Engineer: What surface does the binder cover?

Analyst: It lies across several helices and a long loop of an Actinomycetota protein containing an RNA polymerase sigma factor 70 region 4 type 2 domain. All structures and binding effects here are computed, and none is measured.

Engineer: The target sequence is MADRETTVDAFTEFVREVEPRLRQALCASFGADVGRDATAQALAYGWENWDRVRAMDNPAGYLWSVGKNYAKRQQRQRPVFPEVPSDAMPWIEPGLPVAMARLSEKQRVVVMLIHGLEWTYSEVADLLGVSKSTVQSQAERGMAKLRSDVGANR

The starting binder, a 90-residue minibinder, is DEEEKAEKIIEEVMALFIELIEMLKDLAEEDPEMKEEYEEQIEELKEMREDIENIGEKAGDETLEKYISDLLFKKYFVMLRRIARKLNKQ

This is the structural model for those sequences.
Amino acid sequence: MADRETTVDAFTEFVREVEPRLRQALCASFGADVGRDATAQALAYGWENWDRVRAMDNPAGYLWSVGKNYAKRQQRQRPVFPEVPSDAMPWIEPGLPVAMARLSEKQRVVVMLIHGLEWTYSEVADLLGVSKSTVQSQAERGMAKLRSDVGANR
Amino acid sequence: DEEEKAEKIIEEVMALFIELIEMLKDLAEEDPEMKEEYEEQIEELKEMREDIENIGEKAGDETLEKYISDLLFKKYFVMLRRIARKLNKQ
């Protein structure tokens, strides 16, 4: 059993490597406020369960699932994506935030990471624990649904 | 301590400025129809960054967290702009 200082050092290094990816993915998927809170919750869970989490094949992907579940519980109480103030960013498609919220969770996270943040298919596949072909399929389906929804909401 | 916490928050804010400005610069090159709007947002962000650099740790944690929230909201909408542009390209 590692002593307290060695365990803290290991967790600190893990967080340094993982937190930026978790934060980007959760914020992209669920919005800034919910995403930052979900990231903090996932990392707190990781600390509380560190012995088990550190032994997993994909600790980052597991904590992504923890943060995702937390964020989904928050969605029941408020919109995932707030309305766009038109005078602040006049280039934003007004129907797009609603259309993003109507995507499946898997489609939304993949679309935001691939097309919103320009992550590679490999980067998304690694975090989510799925194949690159699954990422590509979800991105294509998500974009098709957005095209349909945005065109219908004009 | 409080100084060390404030330094970490400021580093997060500065990283968000860099990231957001680079995303807007890419959009300005890719989308000339809206170039002036992106450049206006870039100038606004540069002014905010200068303000925070002048205040530094004196701003207080609540004020700095507000900047983080505001910058993350802006980033979210810049990401939506990238998606919208790809919807139109098919």

Each round makes substitutions in the parent sequence, the best binder so far, and is judged against it. What do Y38F in helix 2 and L72V in helix 3 do?

Analyst: Predicted binding is reduced. Binder Tyr38 rests against target Trp91, a contact phenylalanine does not hold. Binder Leu72 spans target Ala32 and Arg36, while the shorter valine reaches only Ala32. Either loss could matter.

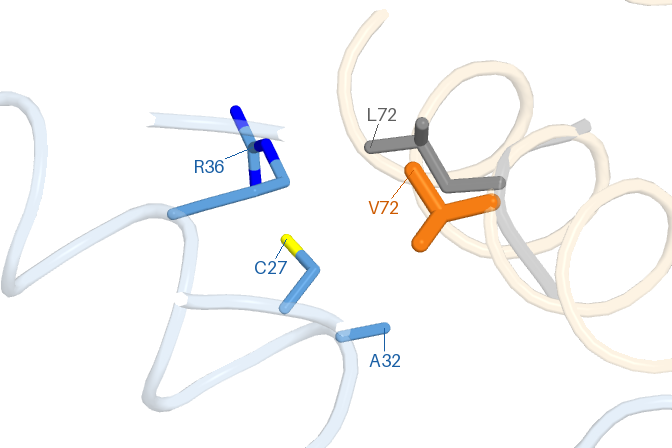
L72V beside target Cys27, Ala32 and Arg36, with the old side chain gray, the new one orange and target residues blue. Only one of the repeated predictions is pictured each time, with dashes for its possible hydrogen bonds; the discussion ignores those that don't recur across predictions.

Engineer: What about M79F and K86R, both in helix 3?

Analyst: The predicted effect is negative. Phenylalanine keeps methionine's partners, and arginine adds a salt bridge to target Glu118 and a hydrogen bond to the Ile114 backbone. However, binder Leu80 loses target Pro97 and Met100, so the larger side chains may disturb the neighboring fit.

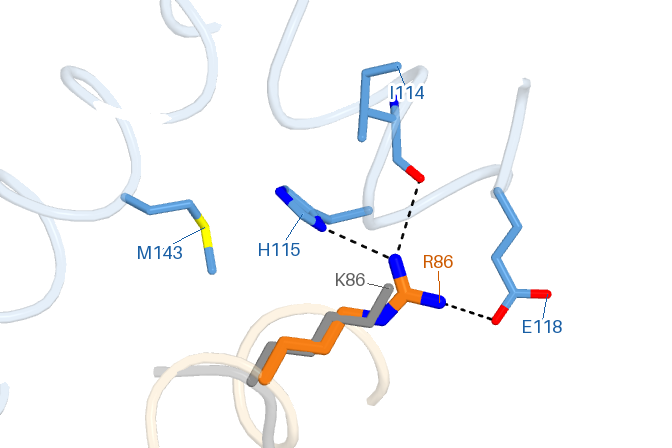
K86R with target Ile114, His115, Glu118 and Met143.

Engineer: And E65D with I68L, earlier in that helix?

Analyst: Predicted binding is unchanged. Leucine lies against target Arg36 as isoleucine does. The shorter aspartate gives up binder Glu65's salt bridge to that arginine, suggesting the bridge is dispensable.

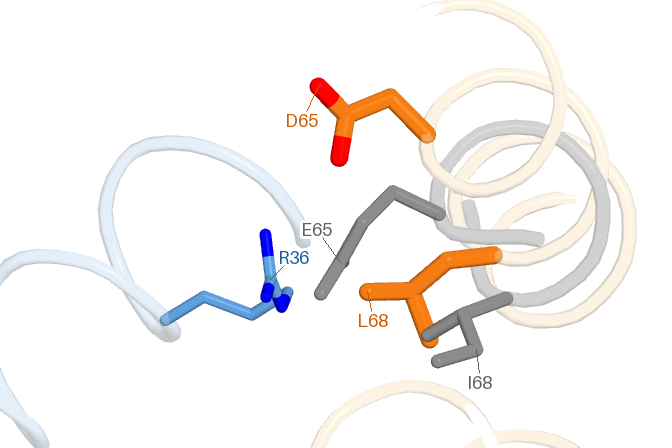
I68L and E65D near target Arg36.

Engineer: How do E19T in helix 1 and R81V in helix 3 fare?

Analyst: They make a poorer predicted binder. Binder Glu19 only grazes target Gln24, but binder Arg81 hydrogen-bonds to the backbone of target Trp91. Valine touches Trp91 and Ile92 but has no side-chain donor, which plausibly explains the decline.

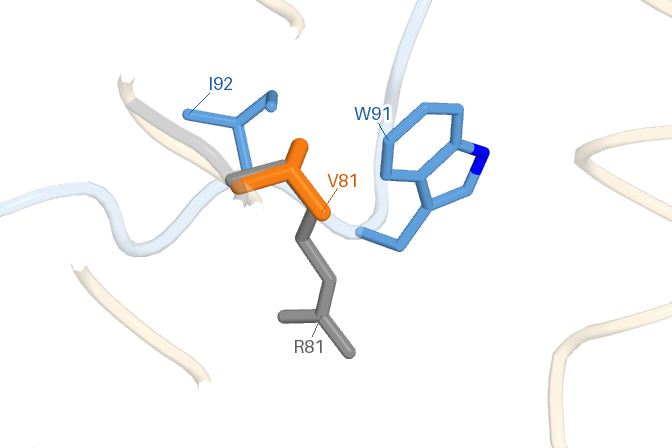
R81V beside target Trp91 and Ile92.

Engineer: What follows from E37I in helix 2 and L87A in helix 3?

Analyst: Predicted binding is reduced. Isoleucine preserves the contact with target Trp91. Alanine keeps a backbone hydrogen bond to target Arg147 but loses leucine's packing against Met143, Leu146 and Arg147. That lost nonpolar contact is the likelier cause.

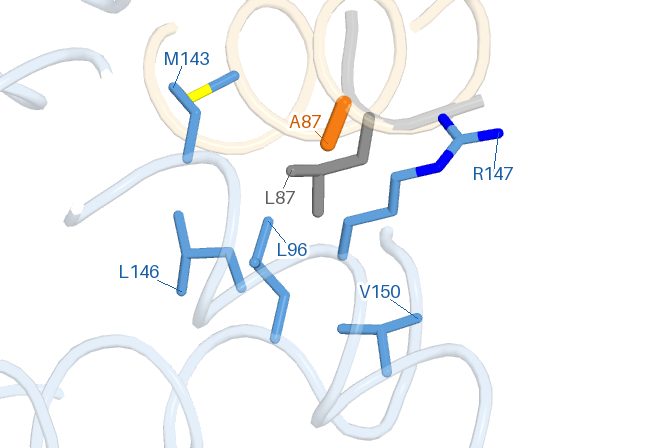
L87A with target Leu96, Met143, Leu146, Arg147 and Val150.

Engineer: And M79T with N88E?

Analyst: The predicted effect is neutral. Threonine loses target Ala28 but still meets Met112, Gly116 and Leu117, so a smaller residue seems adequate. Binder Asn88 hardly touches the target, and glutamate there approaches the like-charged target Glu93 without evident net cost.

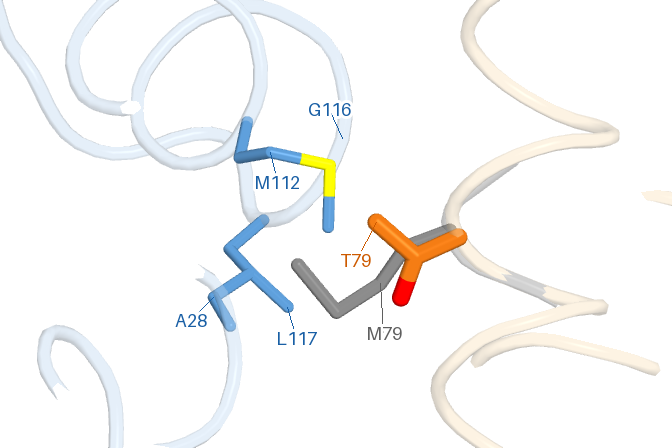
M79T with target Ala28, Met112, Gly116 and Leu117.

Engineer: What do F73L and A84Q, in helix 3, bring?

Analyst: Predicted binding is improved, and this becomes the parent sequence. Binder Phe73 merely brushes the target, whereas leucine settles against target Pro82. Binder Ala84 also makes little contact, but glutamine reaches the target loop, lying against Ile92 and Glu93 and hydrogen-bonding to the Trp91 and Glu93 backbone. An amide suits exposed loop backbone, though either substitution could contribute.

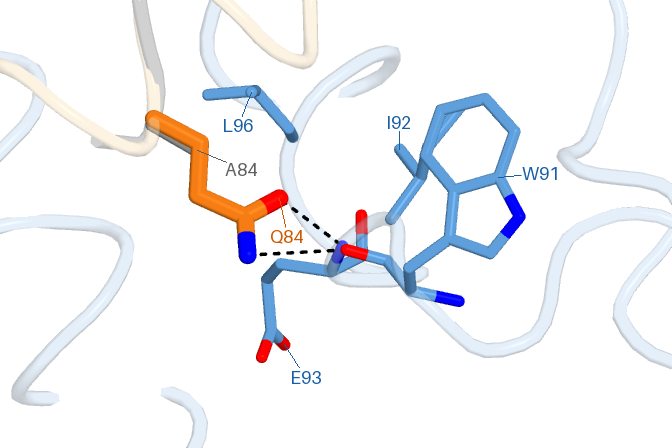
A84Q beside target Trp91, Ile92, Glu93 and Leu96.

Engineer: How do K75S and M79Y compare with that?

Analyst: Predicted binding is unchanged. Serine removes binder Lys75's positive charge near target Arg23, but also its contact with Leu117. Tyrosine keeps methionine's partners and adds target Ala28. Gains and losses may cancel.

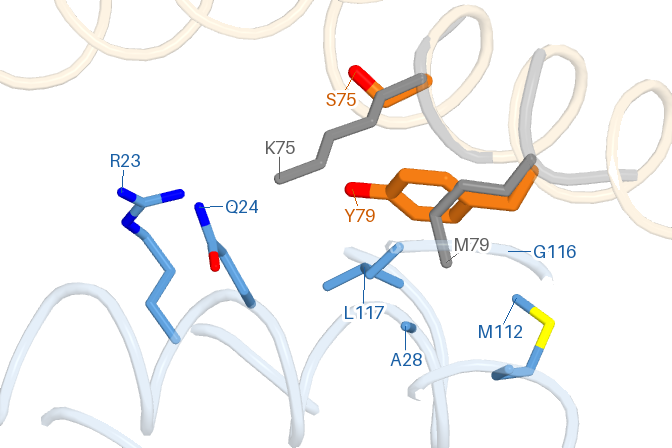
M79Y and K75S with target Arg23, Gln24, Ala28, Met112, Gly116 and Leu117.

Engineer: And I68L with its neighbor S69R?

Analyst: The prediction stays level. Leucine again holds the contact with target Arg36. Arginine lies against target Asp33, which serine only skims, but forms no salt bridge despite the opposite charges.

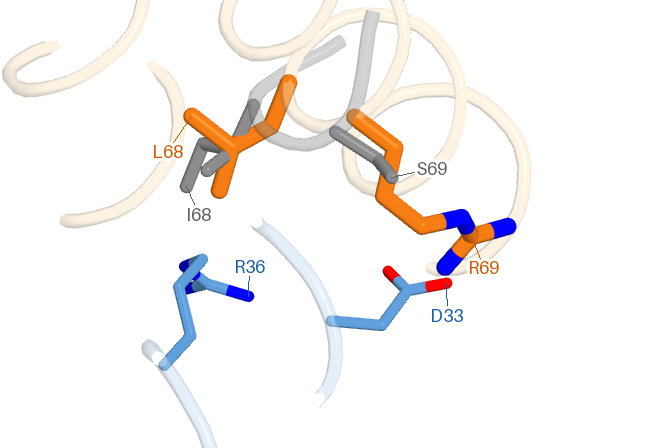
I68L and S69R near target Asp33 and Arg36.

Engineer: What about Q41G in helix 2 and I83T in helix 3?

Analyst: The result is a poorer predicted binder. Binder Ile83 nestles among target Met100, Val111, Met112, His115, Gly116 and Met143, while the smaller, polar threonine retains only His115 and Met143. It probably underfills this largely hydrophobic pocket. Glycine removes only glancing contacts, although it could also weaken helix 2.

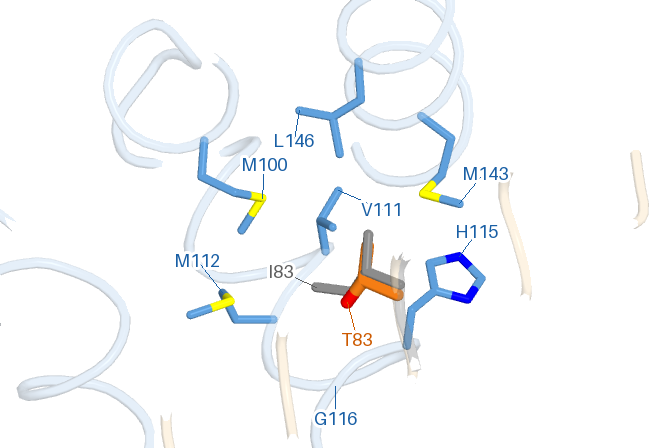
I83T among target Met100, Val111, Met112, His115, Gly116, Met143 and Leu146.

Engineer: How does E19I with R82H turn out?

Analyst: Predicted binding is sharply reduced. Binder Arg82, in helix 3, hydrogen-bonds to the backbone of target Gly116 and lies against the acidic Glu118. Histidine, shorter and mostly neutral, only rests on Gly116. That seems the main loss, but both rounds replacing the lightly touching binder Glu19 fare worse, so it may contribute.

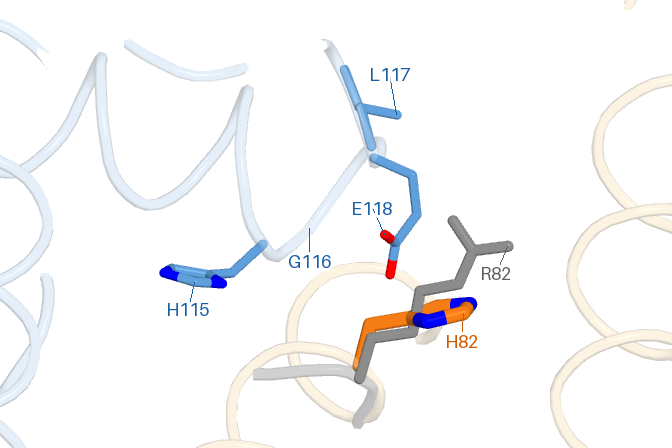
R82H with target His115, Gly116, Leu117 and Glu118.

Engineer: And L16I in helix 1 with L73K?

Analyst: Predicted binding is unchanged. Isoleucine loses a faint touch on target Arg23, and lysine leaves target Pro82. Binder Leu73's contact therefore looks expendable, hinting that Gln84 matters more in the earlier gain.

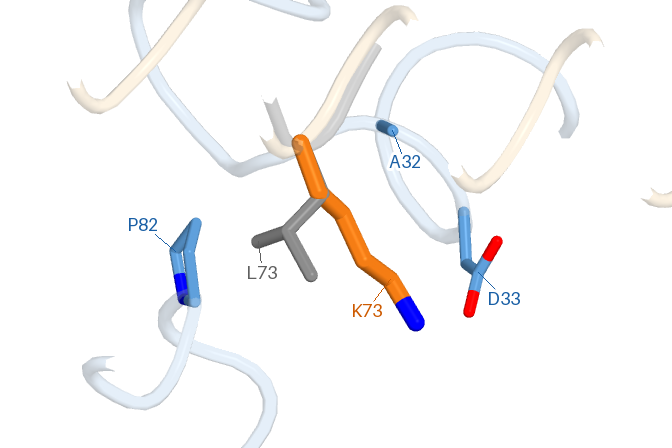
L73K near target Ala32, Asp33 and Pro82.

Engineer: What do A59L and Q90N, both outside the helices, do?

Analyst: Their predicted effect is neutral. Neither residue at binder position 59 holds on to the target. The shorter asparagine gives up glutamine's hydrogen bond and most of its contact with target Arg147, apparently at little cost.

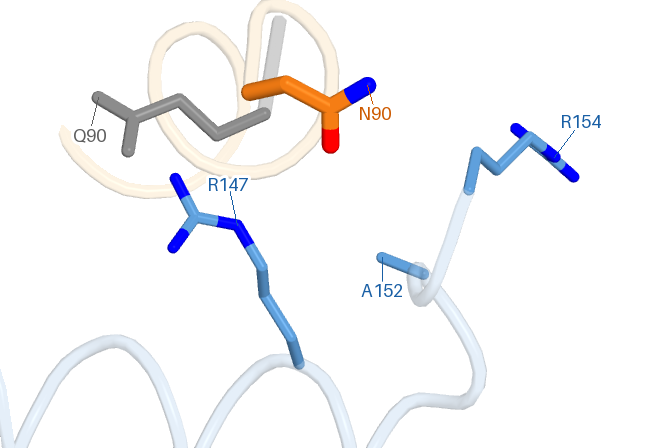
Q90N near target Arg147, Ala152 and Arg154.

Engineer: What about E12D in helix 1 with R82Y?

Analyst: The predicted effect is negative. Aspartate, like glutamate, sits near the like-charged target Glu19. Tyrosine still touches target Gly116 and Glu118, but lacks arginine's charge and its hydrogen bond to the Gly116 backbone. As with histidine, packing alone seems insufficient.

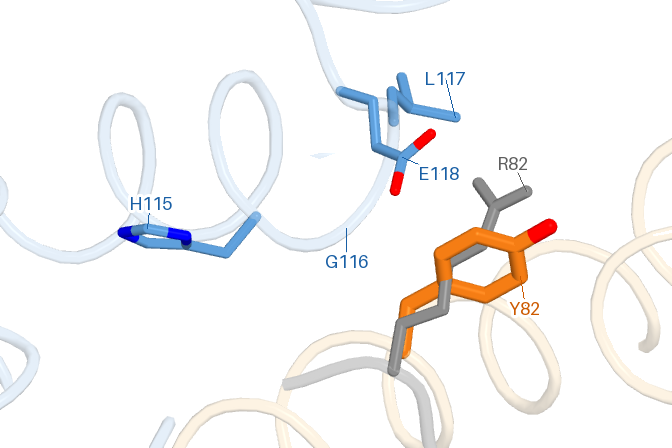
R82Y with target His115, Gly116, Leu117 and Glu118.

Engineer: And I68A together with Q90N?

Analyst: Predicted binding is unchanged. Alanine nearly withdraws from target Arg36, and asparagine again from Arg147. Neither contact appears to carry much weight.

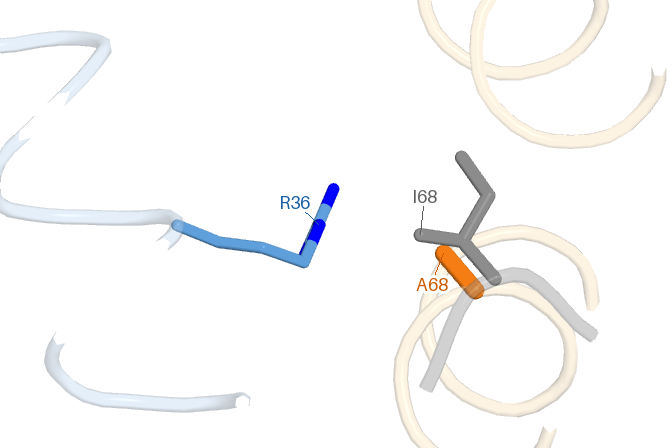
I68A beside target Arg36.

Engineer: How do M79R and L87N fare?

Analyst: They give a far poorer predicted binder, with no reliable bound arrangement from which to read new contacts. In the parent sequence, Met79 covers target Met112, Gly116 and Leu117, while Leu87 covers Met143, Leu146 and Arg147. Burying a charge and an amide on these mostly nonpolar patches is probably costly, though their shares cannot be separated.

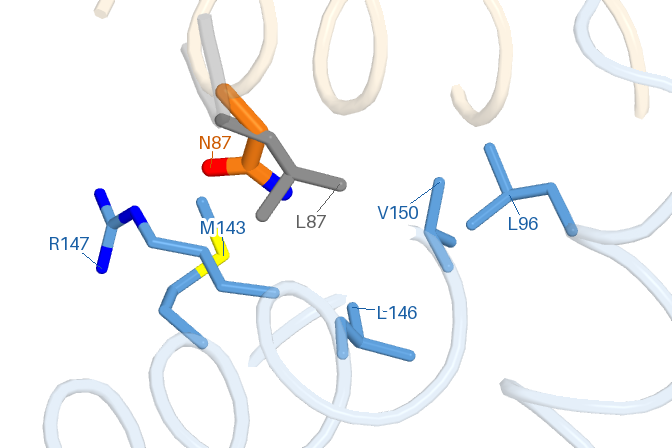
L87N laid onto the parent sequence's pose, with target Leu96, Met143, Leu146, Arg147 and Val150.

Engineer: What happens with I68A and K75Q?

Analyst: Predicted binding is improved, and both are carried forward. Glutamine removes the positive charge near target Arg23 while keeping the Leu117 contact that serine loses. Alanine again hardly reaches target Arg36, while binder Glu12 now lies against Arg23 and Arg36, and binder Leu16 against Arg23. Since I68A is neutral alongside Q90N, K75Q is the likelier contributor, though it is never tested alone.

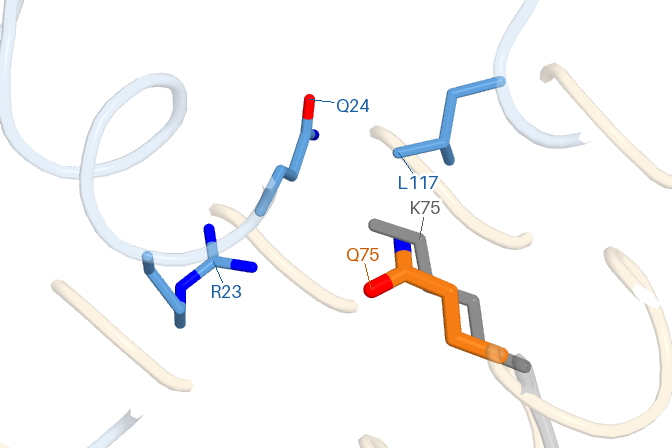
K75Q with target Arg23, Gln24 and Leu117.

Engineer: Which design is best overall?

Analyst: The one carrying I68A, F73L, K75Q and A84Q. It is a far better predicted binder than the start, with a confidently modelled interface.

Its sequence is DEEEKAEKIIEEVMALFIELIEMLKDLAEEDPEMKEEYEEQIEELKEMREDIENIGEKAGDETLEKYASDLLLKQYFVMLRRIQRKLNKQ

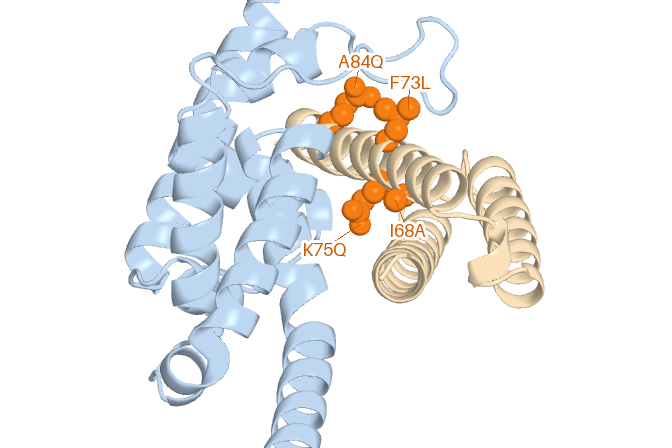
The final complex, with the target pale blue, the binder pale orange and side chains differing from the start as orange spheres.

Engineer: So what does this target want from a binder?

Analyst: The predictions favor an interface carried by helix 3, with the caution that every substitution comes paired with another. They favor substantial hydrophobic side chains at binder Ile83 and Leu87, facing the patch running from target Met100 and Val111 to Met143 and Leu146, and probably leucine at binder position 72. Long hydrogen-bond donors at binder Arg81, Arg82 and Gln84 suit the exposed backbone of target Trp91, Gly116 and Glu93. At binder position 75, neutral glutamine suits the space between target Arg23 and Leu117.

Binder positions 65, 68, 73 and 90 appear tolerant, and position 79 accepts threonine or tyrosine. The predictions argue against small or polar residues at 83 and 87, replacing either arginine, and possibly a charge at 79.